# Side-chain substitutions in a minibinder against chorismate mutase

A phenylalanine on one helix of the target, a chorismate mutase from Alphaproteobacteria, lay beside a tyrosine in a nonpolar patch bordered by charged residues. A 73-residue minibinder was modelled against this surface. All structures and binding effects described here were computed, and none was measured experimentally.

Target sequence: MSLSQSDTASGATPMPDTCQSMTDVRAGVDALDARLVDLLATRFAYMRAAARIKPERGHVRDERRKAEVIANAKARAEALGLPADAIAAIWDSLVETSIAYELDHWDRRRQD

Starting binder sequence: MSSESEETREEKRRAVEAMARNYSKVLDALRRDRERRGGGGSDEDAFMAYMILRLFMLLMAILLAILFNNDND

Predicted starting complex, target first:
């Protein structure tokens, strides 16, 4: 019989493979979800920066760049063993939303 | 007051329409992935598909909130 020392558990976010309780799992997922939301917010902050920098409204939609972004996400999904075509479809919606968001902000900065 | 350009309105509509198309593409991609795994009747394959679809729906809700929750003066 080994004595447990688990009542002094670390406050650090456990990795998936080291979870020993549902408390560990929930803590890990909560921390990951917060980071995912932060990353998404940062991504849209870059769209606002692009809207500030691009000199022409017509530069906002760049189909060659859209295809490149989706291809990169798809390749990453393949390497990770995720459903790559599903990830590509998700990224298409992210990019299309990003284009609309950027154009809206491009117009707002230049009205008046 | 603030008026949205016709091009901006069209791009927002295009983004919403892309969400509808991509829902079907996600379903098709998940079906193909399960078939590649041997015809997919296991609880694990169903759980994977369910989780990916839930992530798609969550992301779409977040994207709609971002796109349509801009400051409207």
């Amino acid at each position: 019989m080994s004595l447990s020392q688990s009542d002094t558990a670390s406050g650090a976010t456990p990795m998936p493979d080291t979870c020993q309780s549902m408390t560990d799992v929930r803590a890990g997922v909560d921390a990951l979800d917060a980071r995912l939301v932060d990353l998404l917010a940062t991504r849209f902050a870059y769209m606002r920066a692009a809207a500030r920098i691009k000199p022409e409204r017509g530069h906002v939609r760049d189909e060659r760049r859209k295809a490149e972004v989706i291809a990169n996400a798809k390749a990453r999904a393949e390497a990770l063993g995720l459903p790559a075509d599903a990830i590509a479809a998700i990224w298409d919606s992210l990019v299309e939303t990003s284009i609309a968001y950027e154009l809206d902000h491009w117009d707002r900065r230049r009205q008046d | 007051m603030s008026s949205e350009s016709e091009e901006t309105r069209e791009e927002k509509r295009r983004a919403v329409e892309a969400m509808a198309r991509n829902y079907s593409k996600v379903l098709d991609a998940l079906r193909r992935d399960r078939e590649r795994r041997g015809g997919g009747g296991s609880d694990e394959d169903a759980f994977m598909a369910y989780m990916i679809l839930r992530l798609f729906m969550l992301l779409m809700a977040i994207l709609l909130a971002i796109l349509f929750n801009n400051d409207n003066d």

Binder helix 2 covered the phenylalanine, F44, together with target L40, I90, L94 and Y101. Helix 1 ran along a more polar strip that included target R61, E96 and D104. Each mutant was made from, and compared with, the incumbent, meaning the best design up to that point.

## The terminal loops and the face of helix 2

The S3E/T8V mutant, built from the starting design, was predicted to be neither a stronger nor a weaker binder. In the N-terminal loop, position 3 lost a backbone hydrogen bond to target Q111. In helix 1, valine gave up the threonine's hydrogen bond to target D107, stayed against D104 and reached L103, while binder S5 gained a hydrogen bond to target R57. These changes may have offset one another, and the pair was not kept.

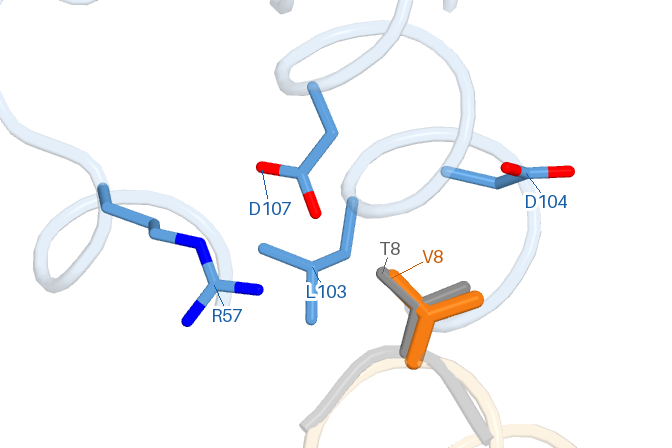
T8V, with the old side chain in gray, the new one in orange, and target R57, L103, D104 and D107 in blue. Only one of the repeated predictions is pictured each time, with dashes for its possible hydrogen bonds; the description keeps to bonds found in a majority of the models.

Once L63Q was introduced, the computed interaction weakened. The leucine, on helix 2, had rested against target F44, L94 and T97. The mutant could not be placed reliably, but burying a polar amide among these largely nonpolar neighbours was a plausible cost.

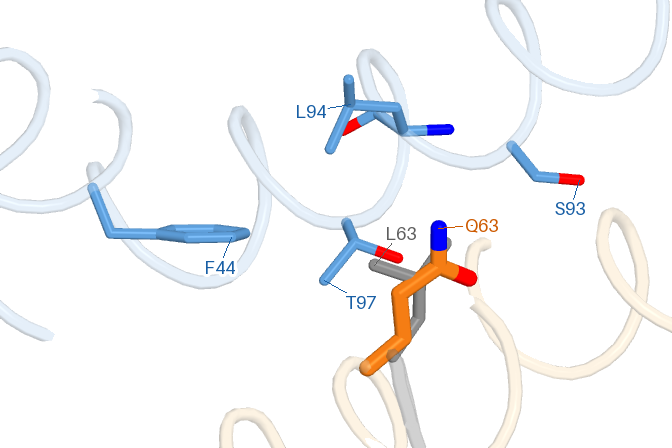
L63Q beside target F44, S93, L94 and T97.

The N70D mutant was expected to bind about as strongly as the incumbent and was not retained. In the C-terminal loop, asparagine had hydrogen-bonded to target D104, whereas aspartate only grazed R108. Binder N22 also lost its packing against target D92. The loop's hydrogen bond appeared to contribute little.

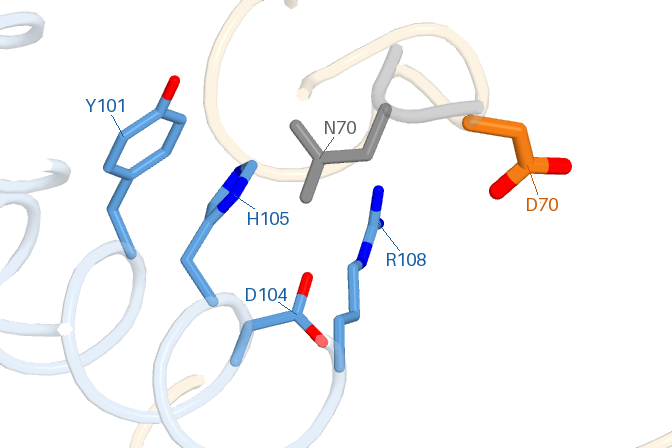
N70D near target Y101, D104, H105 and R108.

With F56V, predicted binding deteriorated relative to the incumbent. The helix 2 phenylalanine had leaned on target I90. No dependable model of the mutant emerged, although valine, being shorter and less suited to a helix, might have left that surface poorly covered.

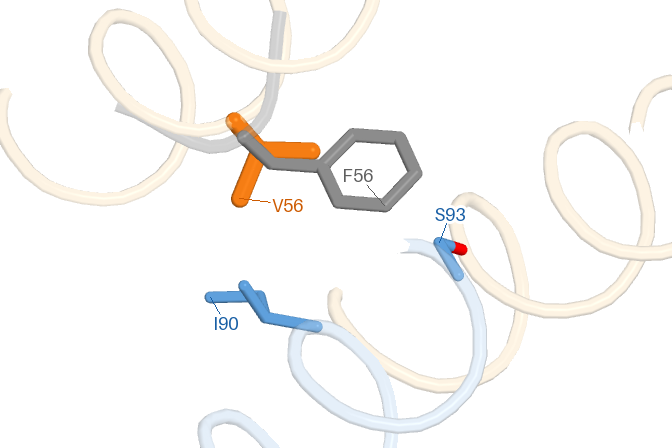
F56V opposite target I90 and S93.

The binder bearing L67S was predicted to engage the target less tightly than the incumbent did. Near the end of helix 2, leucine had contacted target T97, A100 and Y101. Serine's position was uncertain, but such a small polar group was unlikely to replace that hydrophobic contact.

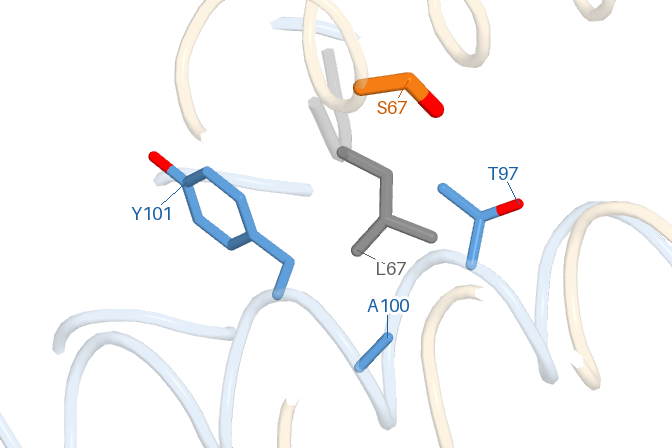
L67S with target T97, A100 and Y101.

Engineered into the incumbent, S3T roughly preserved modelled binding. Threonine retained the loop's backbone hydrogen bond to target Q111, as might be expected of so conservative a substitution. The starting design remained the incumbent.

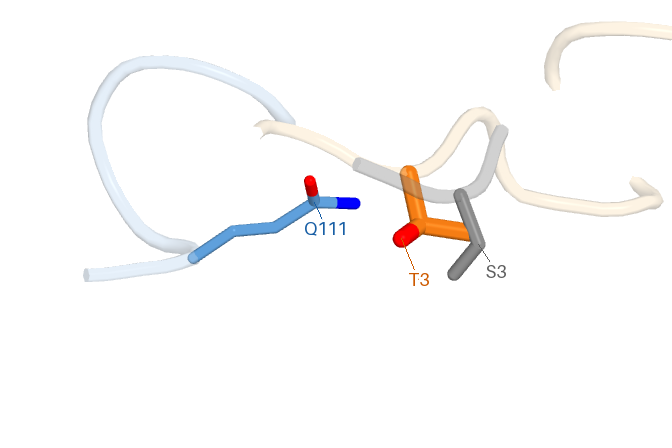
S3T next to target Q111.

## The charged strip and the aromatic patch

The E11Y mutant was computed to be a weaker binder than the incumbent. The helix 1 glutamate had formed a salt bridge with target R61 and touched A100 and L103, despite lying near the like-charged E96. Tyrosine's contacts were unresolved; loss of the salt bridge or the bulk of the ring could have been responsible.

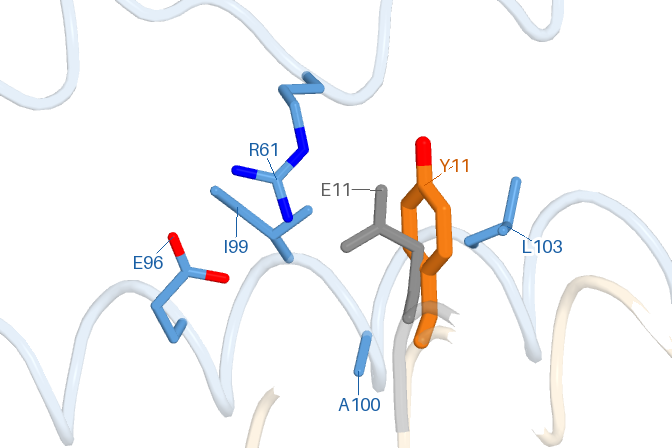
E11Y among target R61, E96, I99, A100 and L103.

After I66W was introduced, the predicted interaction persisted essentially unaltered. On helix 2, isoleucine had contacted target F44 and Y101. Tryptophan kept both, reached A41 and hydrogen-bonded to Y101, while binder E7 gained contact with target L103. The extra contacts brought no evident advantage, and the substitution was not kept.

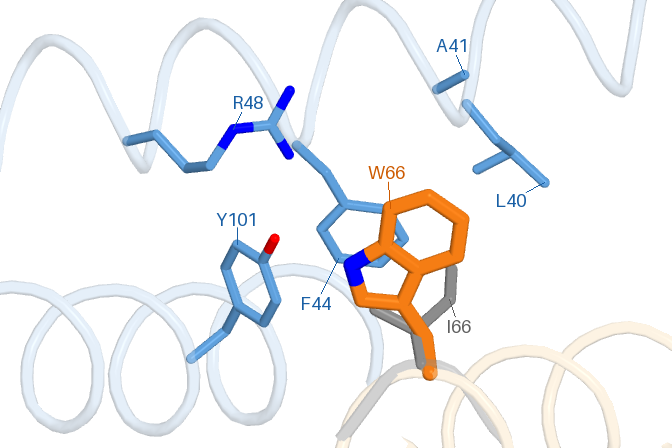
I66W beside target L40, A41, F44, R48 and Y101.

The A18S/F56Y mutant was expected to bind less strongly. Binder A18, on helix 1, had sat against target E96, and binder F56 against target I90. Each substitution added a hydroxyl that may have been awkward to bury, but the mutant's geometry was uncertain and their effects could not be separated.

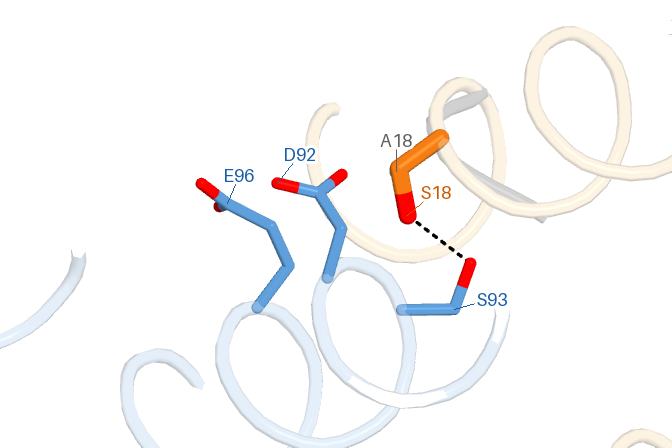
A18S facing target D92, S93 and E96.

With E7Q/R14E, modelled binding fell below that of the incumbent. On helix 1, E7 had formed a salt bridge with target R57, and R14 with target E63 and E96. No trustworthy arrangement was obtained. Neutralising one charge and reversing the other probably disrupted these pairings, though the share due to each was unknown.

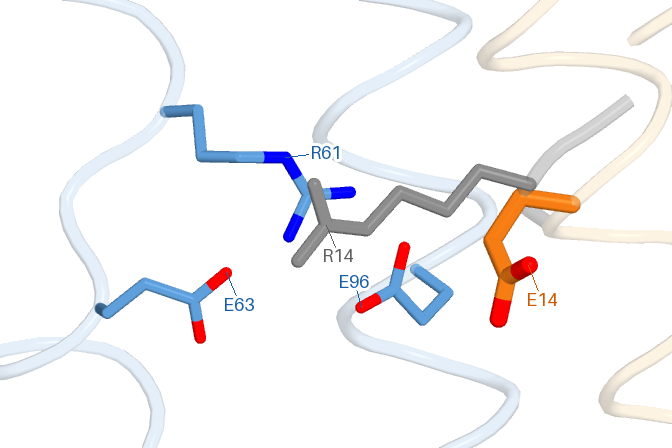
R14E near target R61, E63 and E96.

The binder bearing I66Y was predicted to engage the target more tightly, and it became the incumbent. Tyrosine contacted target F44 and Y101, as isoleucine had. Elsewhere, binder E7 reached target L103, and binder R54 gained contact with target V29 and a salt bridge with target D33. Packing was lost between binder N22 and target D92, and between binder L67 and target A100 and Y101. Tyrosine may have fitted its aromatic neighbours particularly well, since tryptophan's larger ring had given no such benefit.

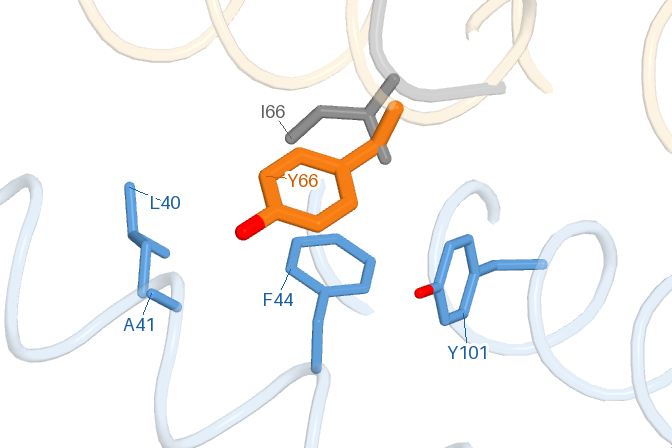
I66Y with target L40, A41, F44 and Y101.

Engineered into this incumbent, T8V tightened computed binding and was carried forward. Valine again exchanged the hydrogen bond to target D107 for contact with L103 while remaining against D104, and binder R54 lost contact with target V29. A methyl in place of the hydroxyl plausibly suited the target leucine. The earlier neutral result had included S3E and lacked Y66, and either difference could have mattered.

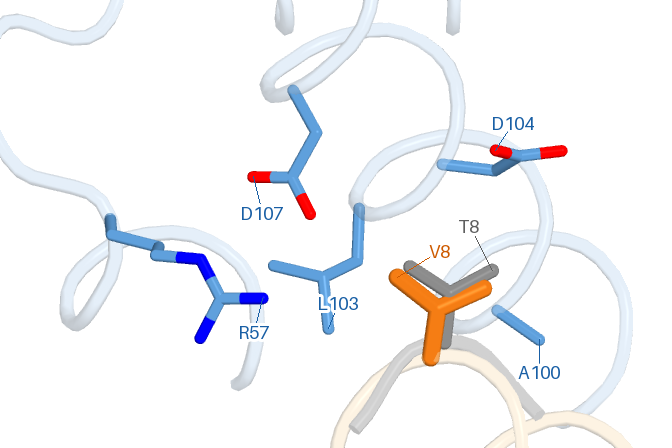
T8V among target R57, A100, L103, D104 and D107.

The E11D/Y66I mutant was predicted to be by far the weaker binder. Binder E11 had paired with target R61 and touched A100, while binder Y66 had lain against target F44 and Y101. The new contacts could not be established. Aspartate kept the charge but may have lacked the reach, and isoleucine undid an earlier gain; the large loss could not be assigned to either alone.

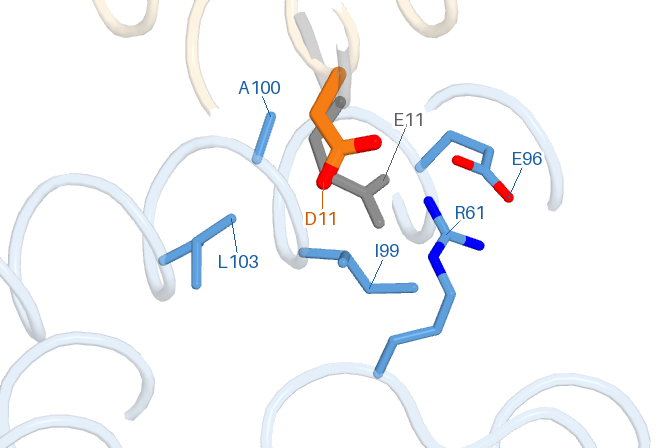
E11D near target R61, E96, I99, A100 and L103.

## The target's central helix and the periphery

Once K25R was introduced, the modelled interaction stayed much the same, and the incumbent stood. The helix 1 lysine had only brushed target A89, whereas arginine settled against it. With the charge unchanged, closer contact with a small alanine apparently added little.

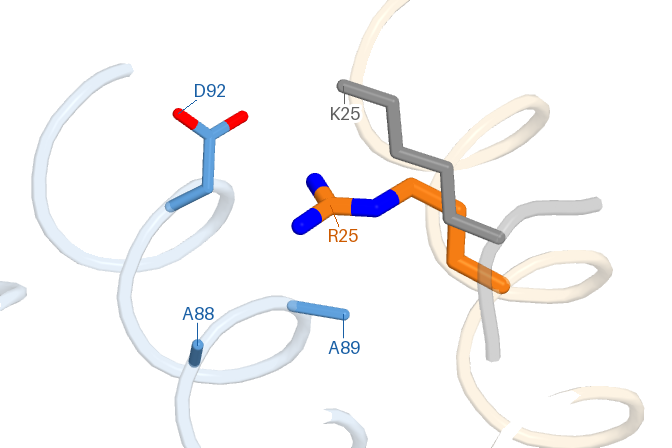
K25R beside target A88, A89 and D92.

The L63M mutant was expected to bind more strongly and became the incumbent. Methionine retained the leucine's contacts with target S93, L94 and T97 but lost F44. Binder V26 gained contact with target I90, and binder F56 replaced M60 against target S93. A flexible side chain that, unlike glutamine, remained nonpolar may have let the helices seat more comfortably.

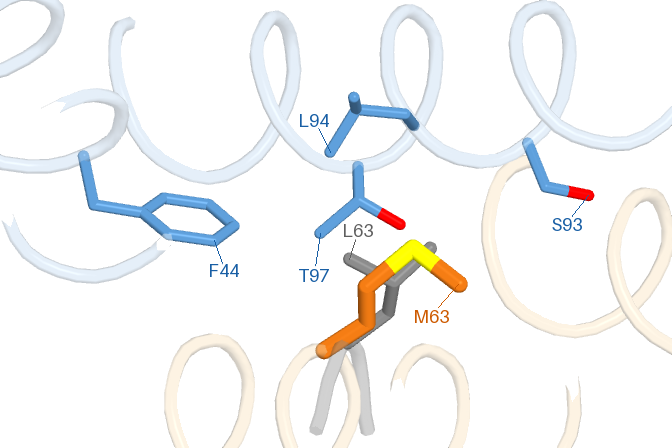
L63M with target F44, S93, L94 and T97.

With R14E alone, predicted binding deteriorated. Arginine had bridged target E63 and E96, despite the nearby positive charges of R61 and K66. Glutamate held no persistent contact, and binder N22 lost its hydrogen bond to the backbone of target A89. The acidic pair therefore seemed to set the charge preference here, and R14 was retained.

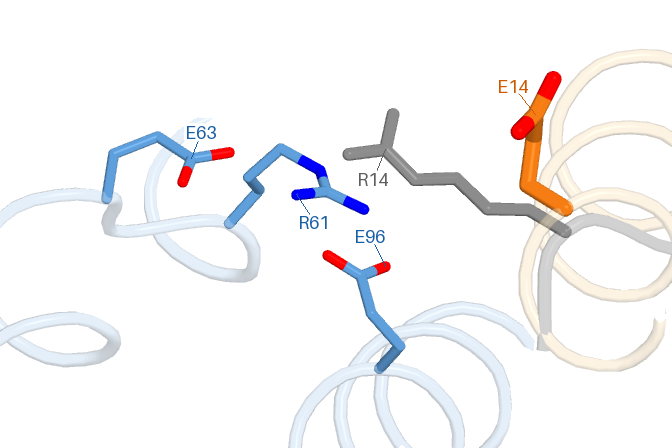
R14E opposite target R61, E63 and E96.

The binder bearing L27Q/F47I was computed to engage the target more tightly than the incumbent did, and both substitutions were kept. Neither position 27 in helix 1 nor position 47 in helix 2 touched the target consistently, before or after. Binder L67 regained contact with target A100, but the contacts did not otherwise explain the gain, and neither substitution was tested alone.

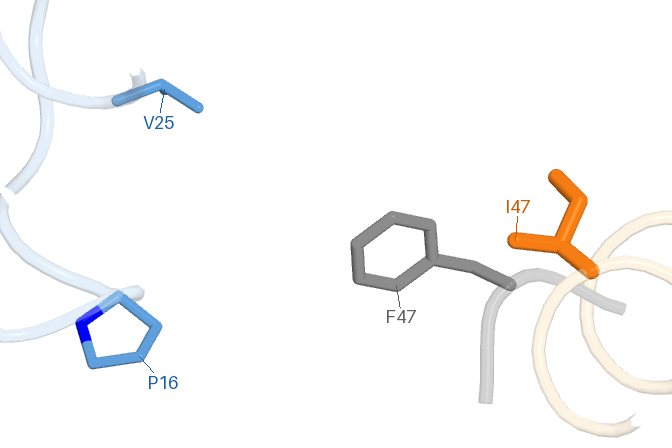
F47I with target P16 and V25.

## The interface as a whole

The best design carried T8V, L27Q, F47I, L63M and I66Y. Its predicted binding was far better than that of the starting design, and its interface was modelled with confidence.

Final binder sequence: MSSESEEVREEKRRAVEAMARNYSKVQDALRRDRERRGGGGSDEDAIMAYMILRLFMLLMAIMLAYLFNNDND

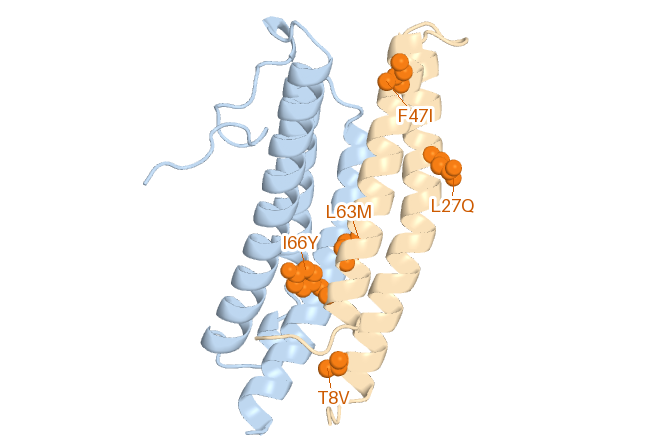
The final complex, with the target in pale blue, the binder in pale orange, and side chains that differ from the start as orange spheres.

On helix 2, the predictions favoured a substantial hydrophobic face: phenylalanine at 56 against target I90, methionine at 63 against L94 and T97, tyrosine at 66 against F44 and Y101, and leucine at 67 against T97 and A100. On helix 1, they favoured valine at 8 beside target L103, glutamate at 11 paired with R61, and arginine at 14 paired with E63 and E96. The terminal loops tolerated the substitutions tried. The predictions argued against shrinking binder F56, placing glutamine at 63 or serine at 67, exchanging the acid at 11 for a bulky ring, and reversing the charge at 14.